# Nanobody mutants against ribonuclease VapC

The target was bacterial ribonuclease VapC: MNKFVLDASVVLAFLNREPGFETIAALLEEAAISAVNVAEAATKLADKGANRIQETIRELKLEIMDFDEHLAYRAAALRRATRKTGLSLGDRACLATAQKLGVPAVTADRKWAQLRLDVEIQVVR

The starting nanobody, numbered sequentially along its chain, was: QLQLVESGGGLVQAGGSMRLSCAASRNVFALVIGWHRQAPGKQRELVAKILLRRIEYADSVKGRFTISRDNTKNTVYLQMNSLKVEDTAVYYCAALLFSDSEYYWGQGTQVTVSS

This is the structural model for those sequences.
């Protein structure tokens, strides 16, 4: 079973071999990701001119979670608590997915550390 | 970029064993790297690949072939046991470099299994 939900920043940090990516490698083995965050990561790769984007992401073997109506309203409900921090819809999709699964949300974005939510947040940077 | 050089191929009798090596020009940690093969007149097919601790094998080689990686030598190995005539092919080392989403290929090494 999955023990973490990753946002797009964690996936991109691993793919780009950013400092600390070796620590992320262990998380990949037991992680899920929202399809919204897959779209974000794939978009960033496309903007950089990468080829084989779908193949690249599939090689990570993450469980990709659909973003359904229930998760949409969970993400909306997170807006009030995250507005001042500036979390995107994609960030709130990650948090909502983590809430649904009852596991931590993991990000490389340090601003998440200031959030006080029902879901556990781990920052890997 | 990434350079891959295969070695270890040759002629072997059916039922025998052979070990292929692939030397990489850079660190192979956290790369998708592995082996493909192409028999005469056939499409190139995946044999085995490794990413971190995850290993995948083609169904036709499961239980007979073992892929391994030595990060300190930037080398990936394919141990081939219980070889069959059907395993005759040119074996290529290949790696997917995530940062540019490109496959890099070696020149290949011939494996011939005689009956």
């Amino acid at each position: 079973m999955n023990k973490f939900v990753l946002d797009a920043s964690v996936v991109l940090a691993f793919l780009n071999r950013e400092p600390g990516f070796e620590t992320i490698a262990a998380l990949l083995e037991e992680a899920a990701i929202s399809a919204v965050n897959v779209a974000e990561a794939a978009t960033k790769l496309a903007d950089k001119g990468a080829n084989r984007i779908q193949e690249t992401i599939r090689e990570l073997k993450l469980e990709i979670m659909d973003f359904d109506e229930h998760l949409a309203y969970r993400a909306a409900a997170l807006r009030r608590a995250t507005r001042k921090t500036g979390l995107s819809l994609g960030d709130r999709a990650c948090l909502a997915t983590a809430q649904k699964l009852g596991v931590p949300a993991v990000t490389a974005d340090r601003k998440w550390a200031q959030l006080r939510l029902d879901v556990e947040i781990q920052v890997v940077r | 970029q990434l350079q891959l050089v295969e070695s270890g191929g040759g002629l072997v009798q059916a039922g025998g064993s052979m070990r292929l090596s692939c030397a990489a020009s850079r660190n192979v940690f956290a790369l998708v790297i592995g082996w493909h093969r192409q028999a005469p007149g056939k499409q190139r097919e995946l044999v085995a690949k490794i990413l971190l601790r995850r290993i995948e094998y083609a169904d036709s080689v499961k239980g007979r072939f073992t892929i391994s990686r030595d990060n300190t030598k930037n080398t990936v190995y394919l141990q081939m046991n219980s070889l069959k005539v059907e395993d005759t092919a040119v074996y290529y080392c290949a790696a997917l470099l995530f940062s540019d989403s490109e496959y890099y290929w070696g020149q290949g090494t011939q494996v011939t299994v005689s009956s």

All structures and outcomes described here were predicted by computation and have not been verified by measurement.

## 1. Ser101 to Ala

Mutating binder Ser101 to Ala in CDR3 gave a predicted gain, and the mutant became the reference. Serine had hydrogen-bonded to target Thr56 and the Asn51 backbone, whereas alanine simply rested against Thr56. Binder Ser99 gained a backbone hydrogen bond with target Leu15, so a resettling of the loop may have outweighed the lost bonds.

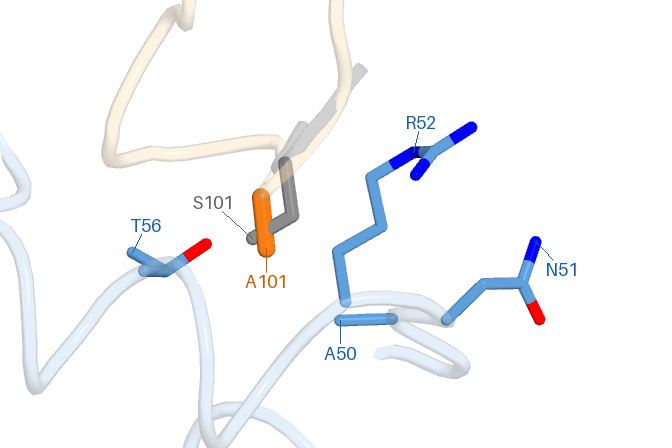
Ser101 to Ala, with the old side chain in gray, the new one in orange, and target Ala50, Asn51, Arg52 and Thr56 in blue. Dashes in these pictures mark polar contacts in a single prediction; the description keeps to bonds found in a majority of the models.

## 2. Leu51 to Asp

Leu51 to Asp in CDR2 was strongly disfavored by the calculation. Leucine had only grazed target Glu59 and Leu60, yet the mutant could not be placed reliably. A negative charge near Glu59 may have been repelled, or the loop may have needed leucine for its shape.

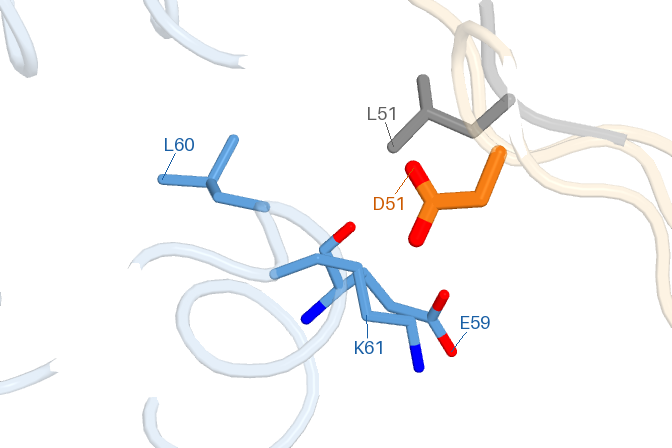
Leu51 to Asp, overlaid on the reference pose beside target Glu59, Leu60 and Lys61.

## 3. Glu102 to Tyr

Changing Glu102 to Tyr in CDR3 was predicted to be harmful. Glutamate had formed a salt bridge with target Arg52, which tyrosine hardly reached. The neutral ring apparently offered little in exchange for the charge pair.

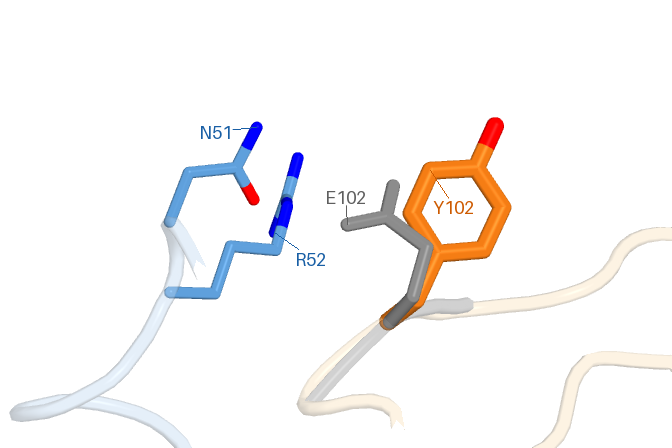
Glu102 to Tyr near target Asn51 and Arg52.

## 4. Tyr103 to Glu

Tyr103 to Glu in CDR3 brought a predicted loss. Tyrosine had lain against target Arg52 and Glu55 and hydrogen-bonded to the latter. The new glutamate paired with Arg52, but binder Glu102 lost its own salt bridge there. This exchange also left a negative charge near Glu55, a likely source of repulsion.

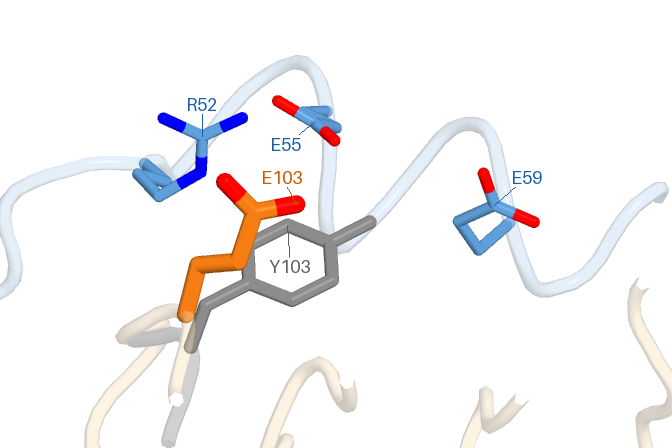
Tyr103 to Glu with target Arg52, Glu55 and Glu59.

## 5. Ala101 to Val

The binder mutation Ala101 to Val was predicted to destabilize the complex greatly. Alanine had sat against target Thr56, and with valine no dependable binding arrangement emerged. The branched side chain was probably too bulky for a space that had accepted serine and alanine.

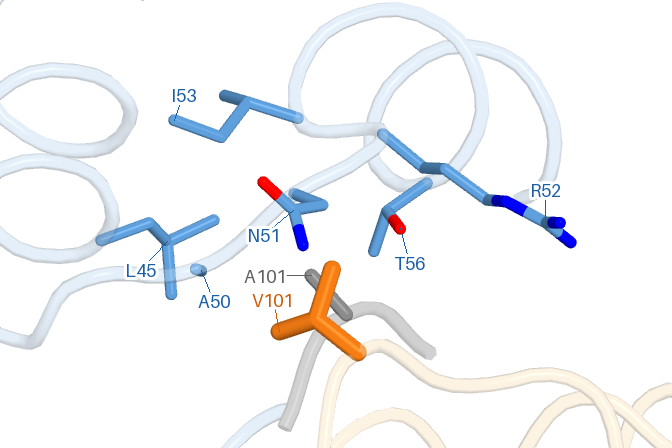
Ala101 to Val among target Leu45, Ala50, Asn51, Arg52, Ile53 and Thr56.

## 6. Phe98 to Gln

A large predicted loss followed from Phe98 to Gln in CDR3. The ring had nestled among target Phe14, Leu15, Thr56, Glu59 and Leu60, a largely hydrophobic patch formed by helices. The mutant's placement was uncertain, suggesting that a flexible polar amide was a poor substitute there.

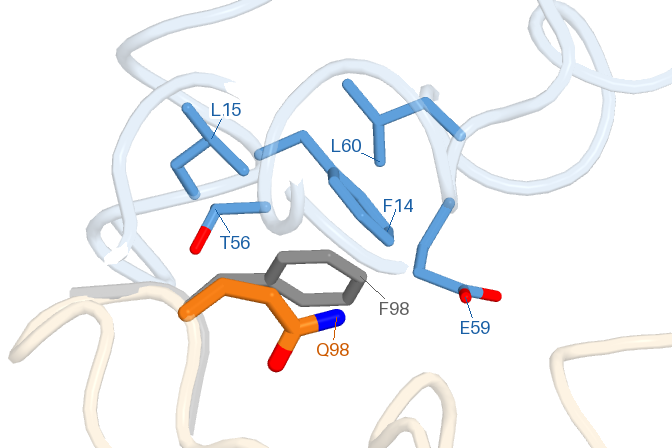
Phe98 to Gln with target Phe14, Leu15, Thr56, Glu59 and Leu60.

## 7. Phe98 to Thr

The calculation disfavored binder Phe98 to Thr. Threonine still touched target Leu15 and Thr56 and added a hydrogen bond to the Leu15 backbone, but it no longer reached Phe14, Glu59 or Leu60. The new bond seemingly could not replace the ring's broad coverage.

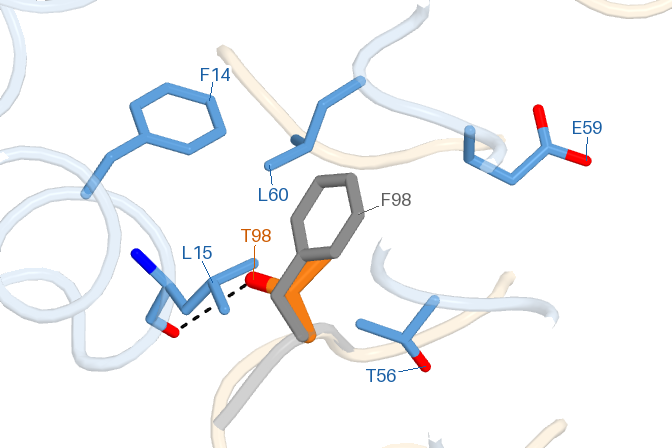
Phe98 to Thr beside target Phe14, Leu15, Thr56, Glu59 and Leu60.

## 8. Phe29 to Pro

Phe29 to Pro in CDR1 was predicted to be very harmful. Phenylalanine had covered target Phe21, Glu22 and Ala25 while its backbone hydrogen-bonded to Arg17. The mutant yielded no trustworthy complex. Proline both removes the aromatic surface and restricts the backbone, and either could have been responsible.

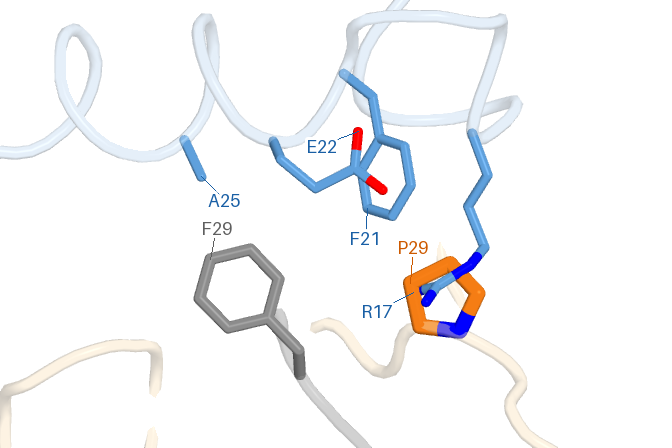
Phe29 to Pro, overlaid on the reference pose with target Arg17, Phe21, Glu22 and Ala25.

## 9. Arg54 to Leu

Mutating Arg54 to Leu in CDR2 was predicted to destabilize the complex. Leucine preserved the contact with target Lys61 but could not donate arginine's hydrogen bond to the Leu60 backbone. That polar link was probably what made arginine the better fit.

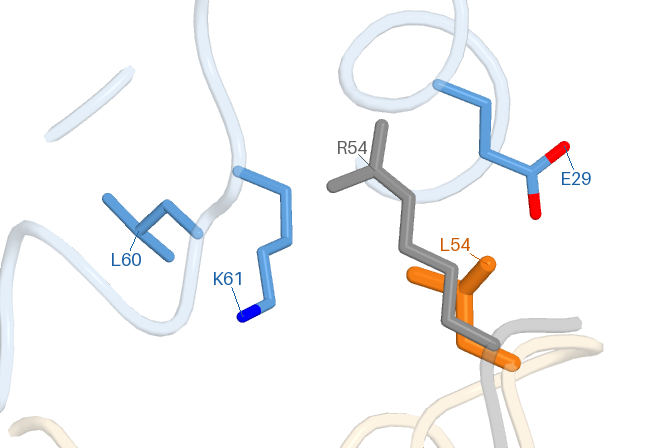
Arg54 to Leu near target Glu29, Leu60 and Lys61.

## 10. Ala30 to Val

Ala30 to Val in CDR1 produced a large predicted loss. Alanine's methyl group had met target Phe14, and the valine mutant could not be positioned with confidence. The surfaces probably approached too closely here to admit a larger side chain, even a hydrophobic one.

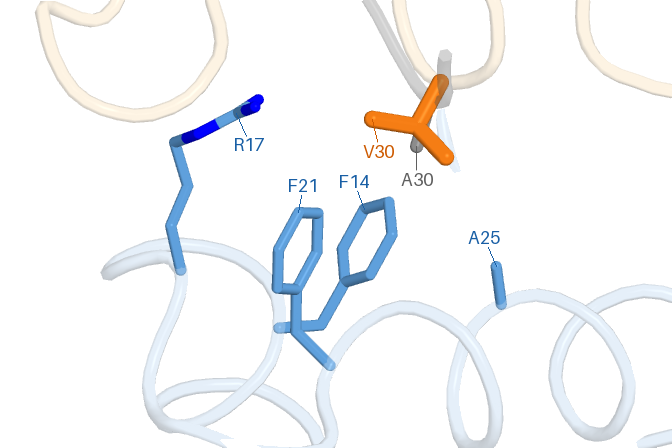
Ala30 to Val with target Phe14, Arg17, Phe21 and Ala25.

## 11. Phe98 to Tyr

Binder Phe98 to Tyr was disfavored by the calculation. The ring stayed against target Phe14, Leu15, Thr56 and Leu60 but lost Glu59, and neighboring binder Ser99 gave up its hydrogen bonds to target Leu15 and Lys48. Making room for the hydroxyl may have displaced the loop.

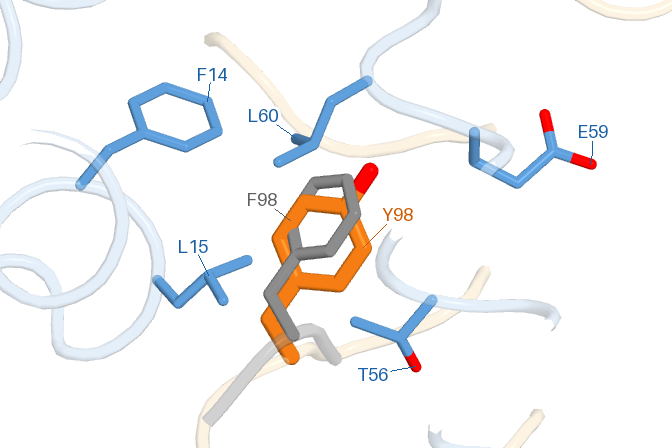
Phe98 to Tyr among target Phe14, Leu15, Thr56, Glu59 and Leu60.

## 12. Val32 to Leu

Val32 to Leu in CDR1 was predicted to be helpful and joined Ala101 in the reference. Both side chains leaned on target Glu59, although binder Phe98 lost its contact with that residue. The longer leucine may have filled the space better, but the contacts alone did not explain the gain.

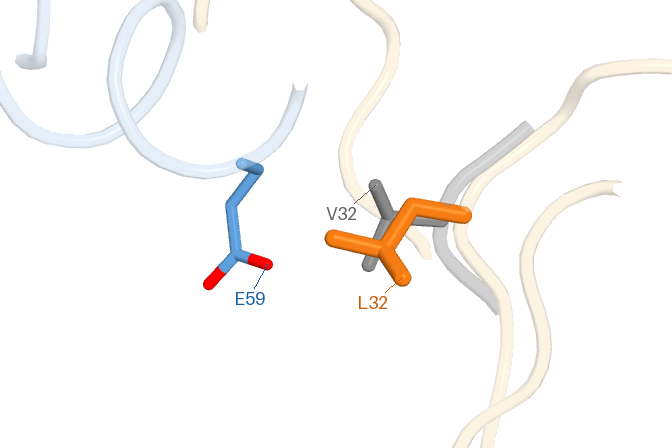
Val32 to Leu next to target Glu59.

## 13. Phe98 to Ser

Changing binder Phe98 to Ser was predicted to be severely harmful. Without the ring against target Phe14, Leu15, Thr56 and Leu60, no convincing binding mode remained. Small, polar serine presumably left the hydrophobic patch unfilled.

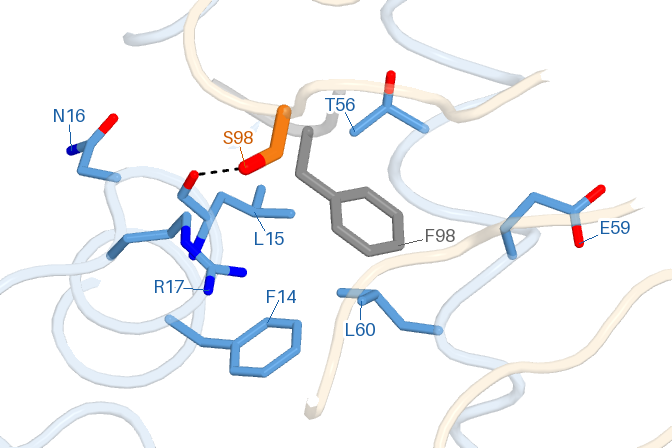
Phe98 to Ser with target Phe14 through Arg17, Thr56, Glu59 and Leu60.

## 14. Asn27 to Ser

The calculation favored Asn27 to Ser in CDR1, and this mutant became the reference. Either residue only brushed target Arg17, but binder Ala30 gained a backbone hydrogen bond to it, and binder Phe98 again met target Glu59. Although some packing was lost elsewhere, serine may have helped indirectly by adjusting the loop.

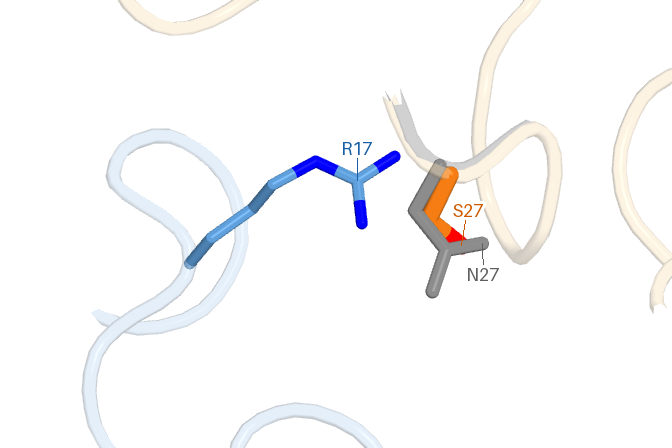
Asn27 to Ser beside target Arg17.

## 15. Ala101 to Gly

Binder Ala101 to Gly was predicted to stabilize the complex and was carried forward. In the preceding reference, alanine had rested against target Arg52. Glycine instead hydrogen-bonded to it through the backbone, and binder Asp100 gained a main-chain bond with target Asn51. Dropping the side chain probably let the loop fit more closely, consistent with the predicted harm from valine.

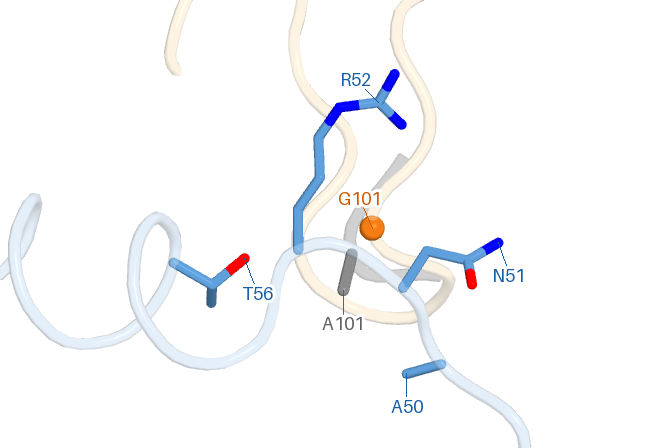
Ala101 to Gly with target Ala50, Asn51, Arg52 and Thr56.

## 16. Asp100 to Val

Asp100 to Val in CDR3 was predicted to be harmless but offered no gain, so the reference kept aspartate. The main-chain hydrogen bond with target Asn51 survived, which may explain why removing the charge mattered so little.

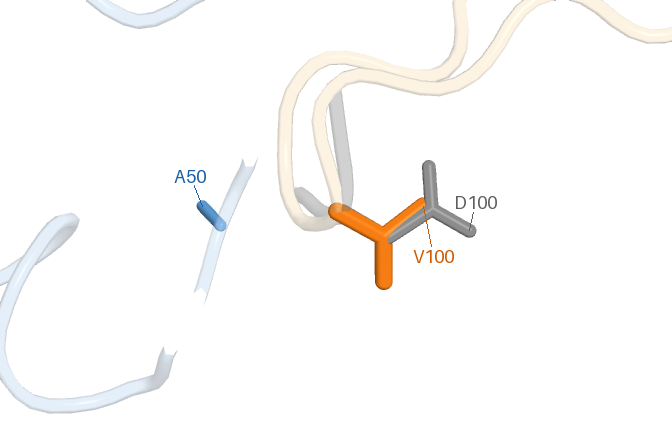
Asp100 to Val near target Ala50.

## 17. Phe98 to Tyr

Binder Phe98 to Tyr, now alongside Ser27, Leu32 and Gly101, gave a large predicted loss. Tyrosine retained target Phe14, Leu15 and Thr56 and again lost Glu59. The hydroxyl seemed unwelcome in both backgrounds, though this modest contact change did not explain the size of the penalty.

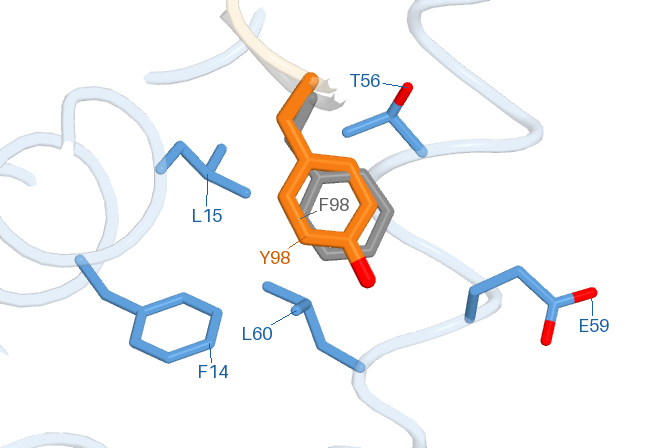
Phe98 to Tyr beside target Phe14, Leu15, Thr56, Glu59 and Leu60.

## 18. Asp100 to Glu

The calculation was indifferent to binder Asp100 to Glu, and the reference stood. Like valine, glutamate preserved the backbone bond with target Asn51, suggesting that this position contributed mainly through its main chain.

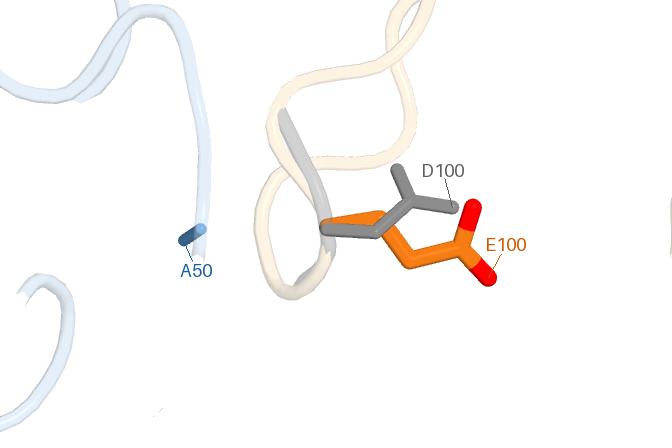
Asp100 to Glu near target Ala50.

## What the predictions favored

The best design came from mutant 15 and combined Asn27 to Ser, Val32 to Leu and Ser101 to Gly, for a large predicted gain over the start and a confidently modelled interface.

Its sequence was: QLQLVESGGGLVQAGGSMRLSCAASRSVFALLIGWHRQAPGKQRELVAKILLRRIEYADSVKGRFTISRDNTKNTVYLQMNSLKVEDTAVYYCAALLFSDGEYYWGQGTQVTVSS

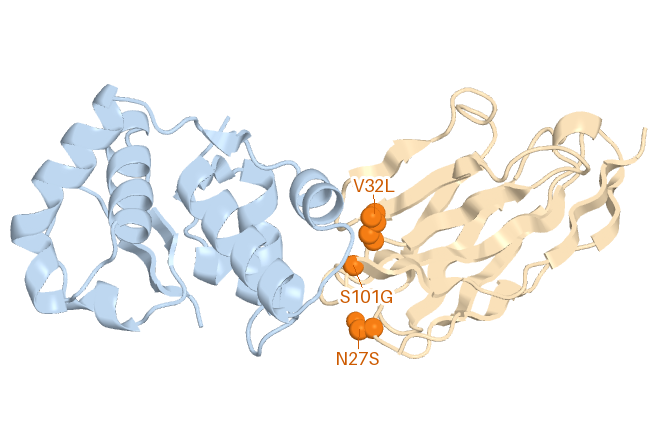
The final complex, with the target in pale blue, the binder in pale orange and side chains that differ from the start as orange spheres.

The predictions favored phenylalanine at binder position 98, on the hydrophobic patch around target Phe14 and Leu15, and at position 29, against the helix bearing target Phe21. They preferred small residues where the fit appeared tight, namely alanine at 30 and glycine at 101, along with serine at 27 and leucine at 32. Position 100 tolerated both substitutions tried.

Among polar contacts, the calculation favored binder Arg54 bonding to the target backbone, Glu102 pairing with target Arg52, and Tyr103 bonding to target Glu55. Binder Lys49 and Arg53 formed modelled salt bridges with target Glu59 and Glu29, respectively, but were never varied. The binder changes disfavored by the predictions were valine at 30 or 101, proline at 29, acidic residues at 51 or 103, loss of the polar links at 54 or 102, and every tested replacement of Phe98, even tyrosine.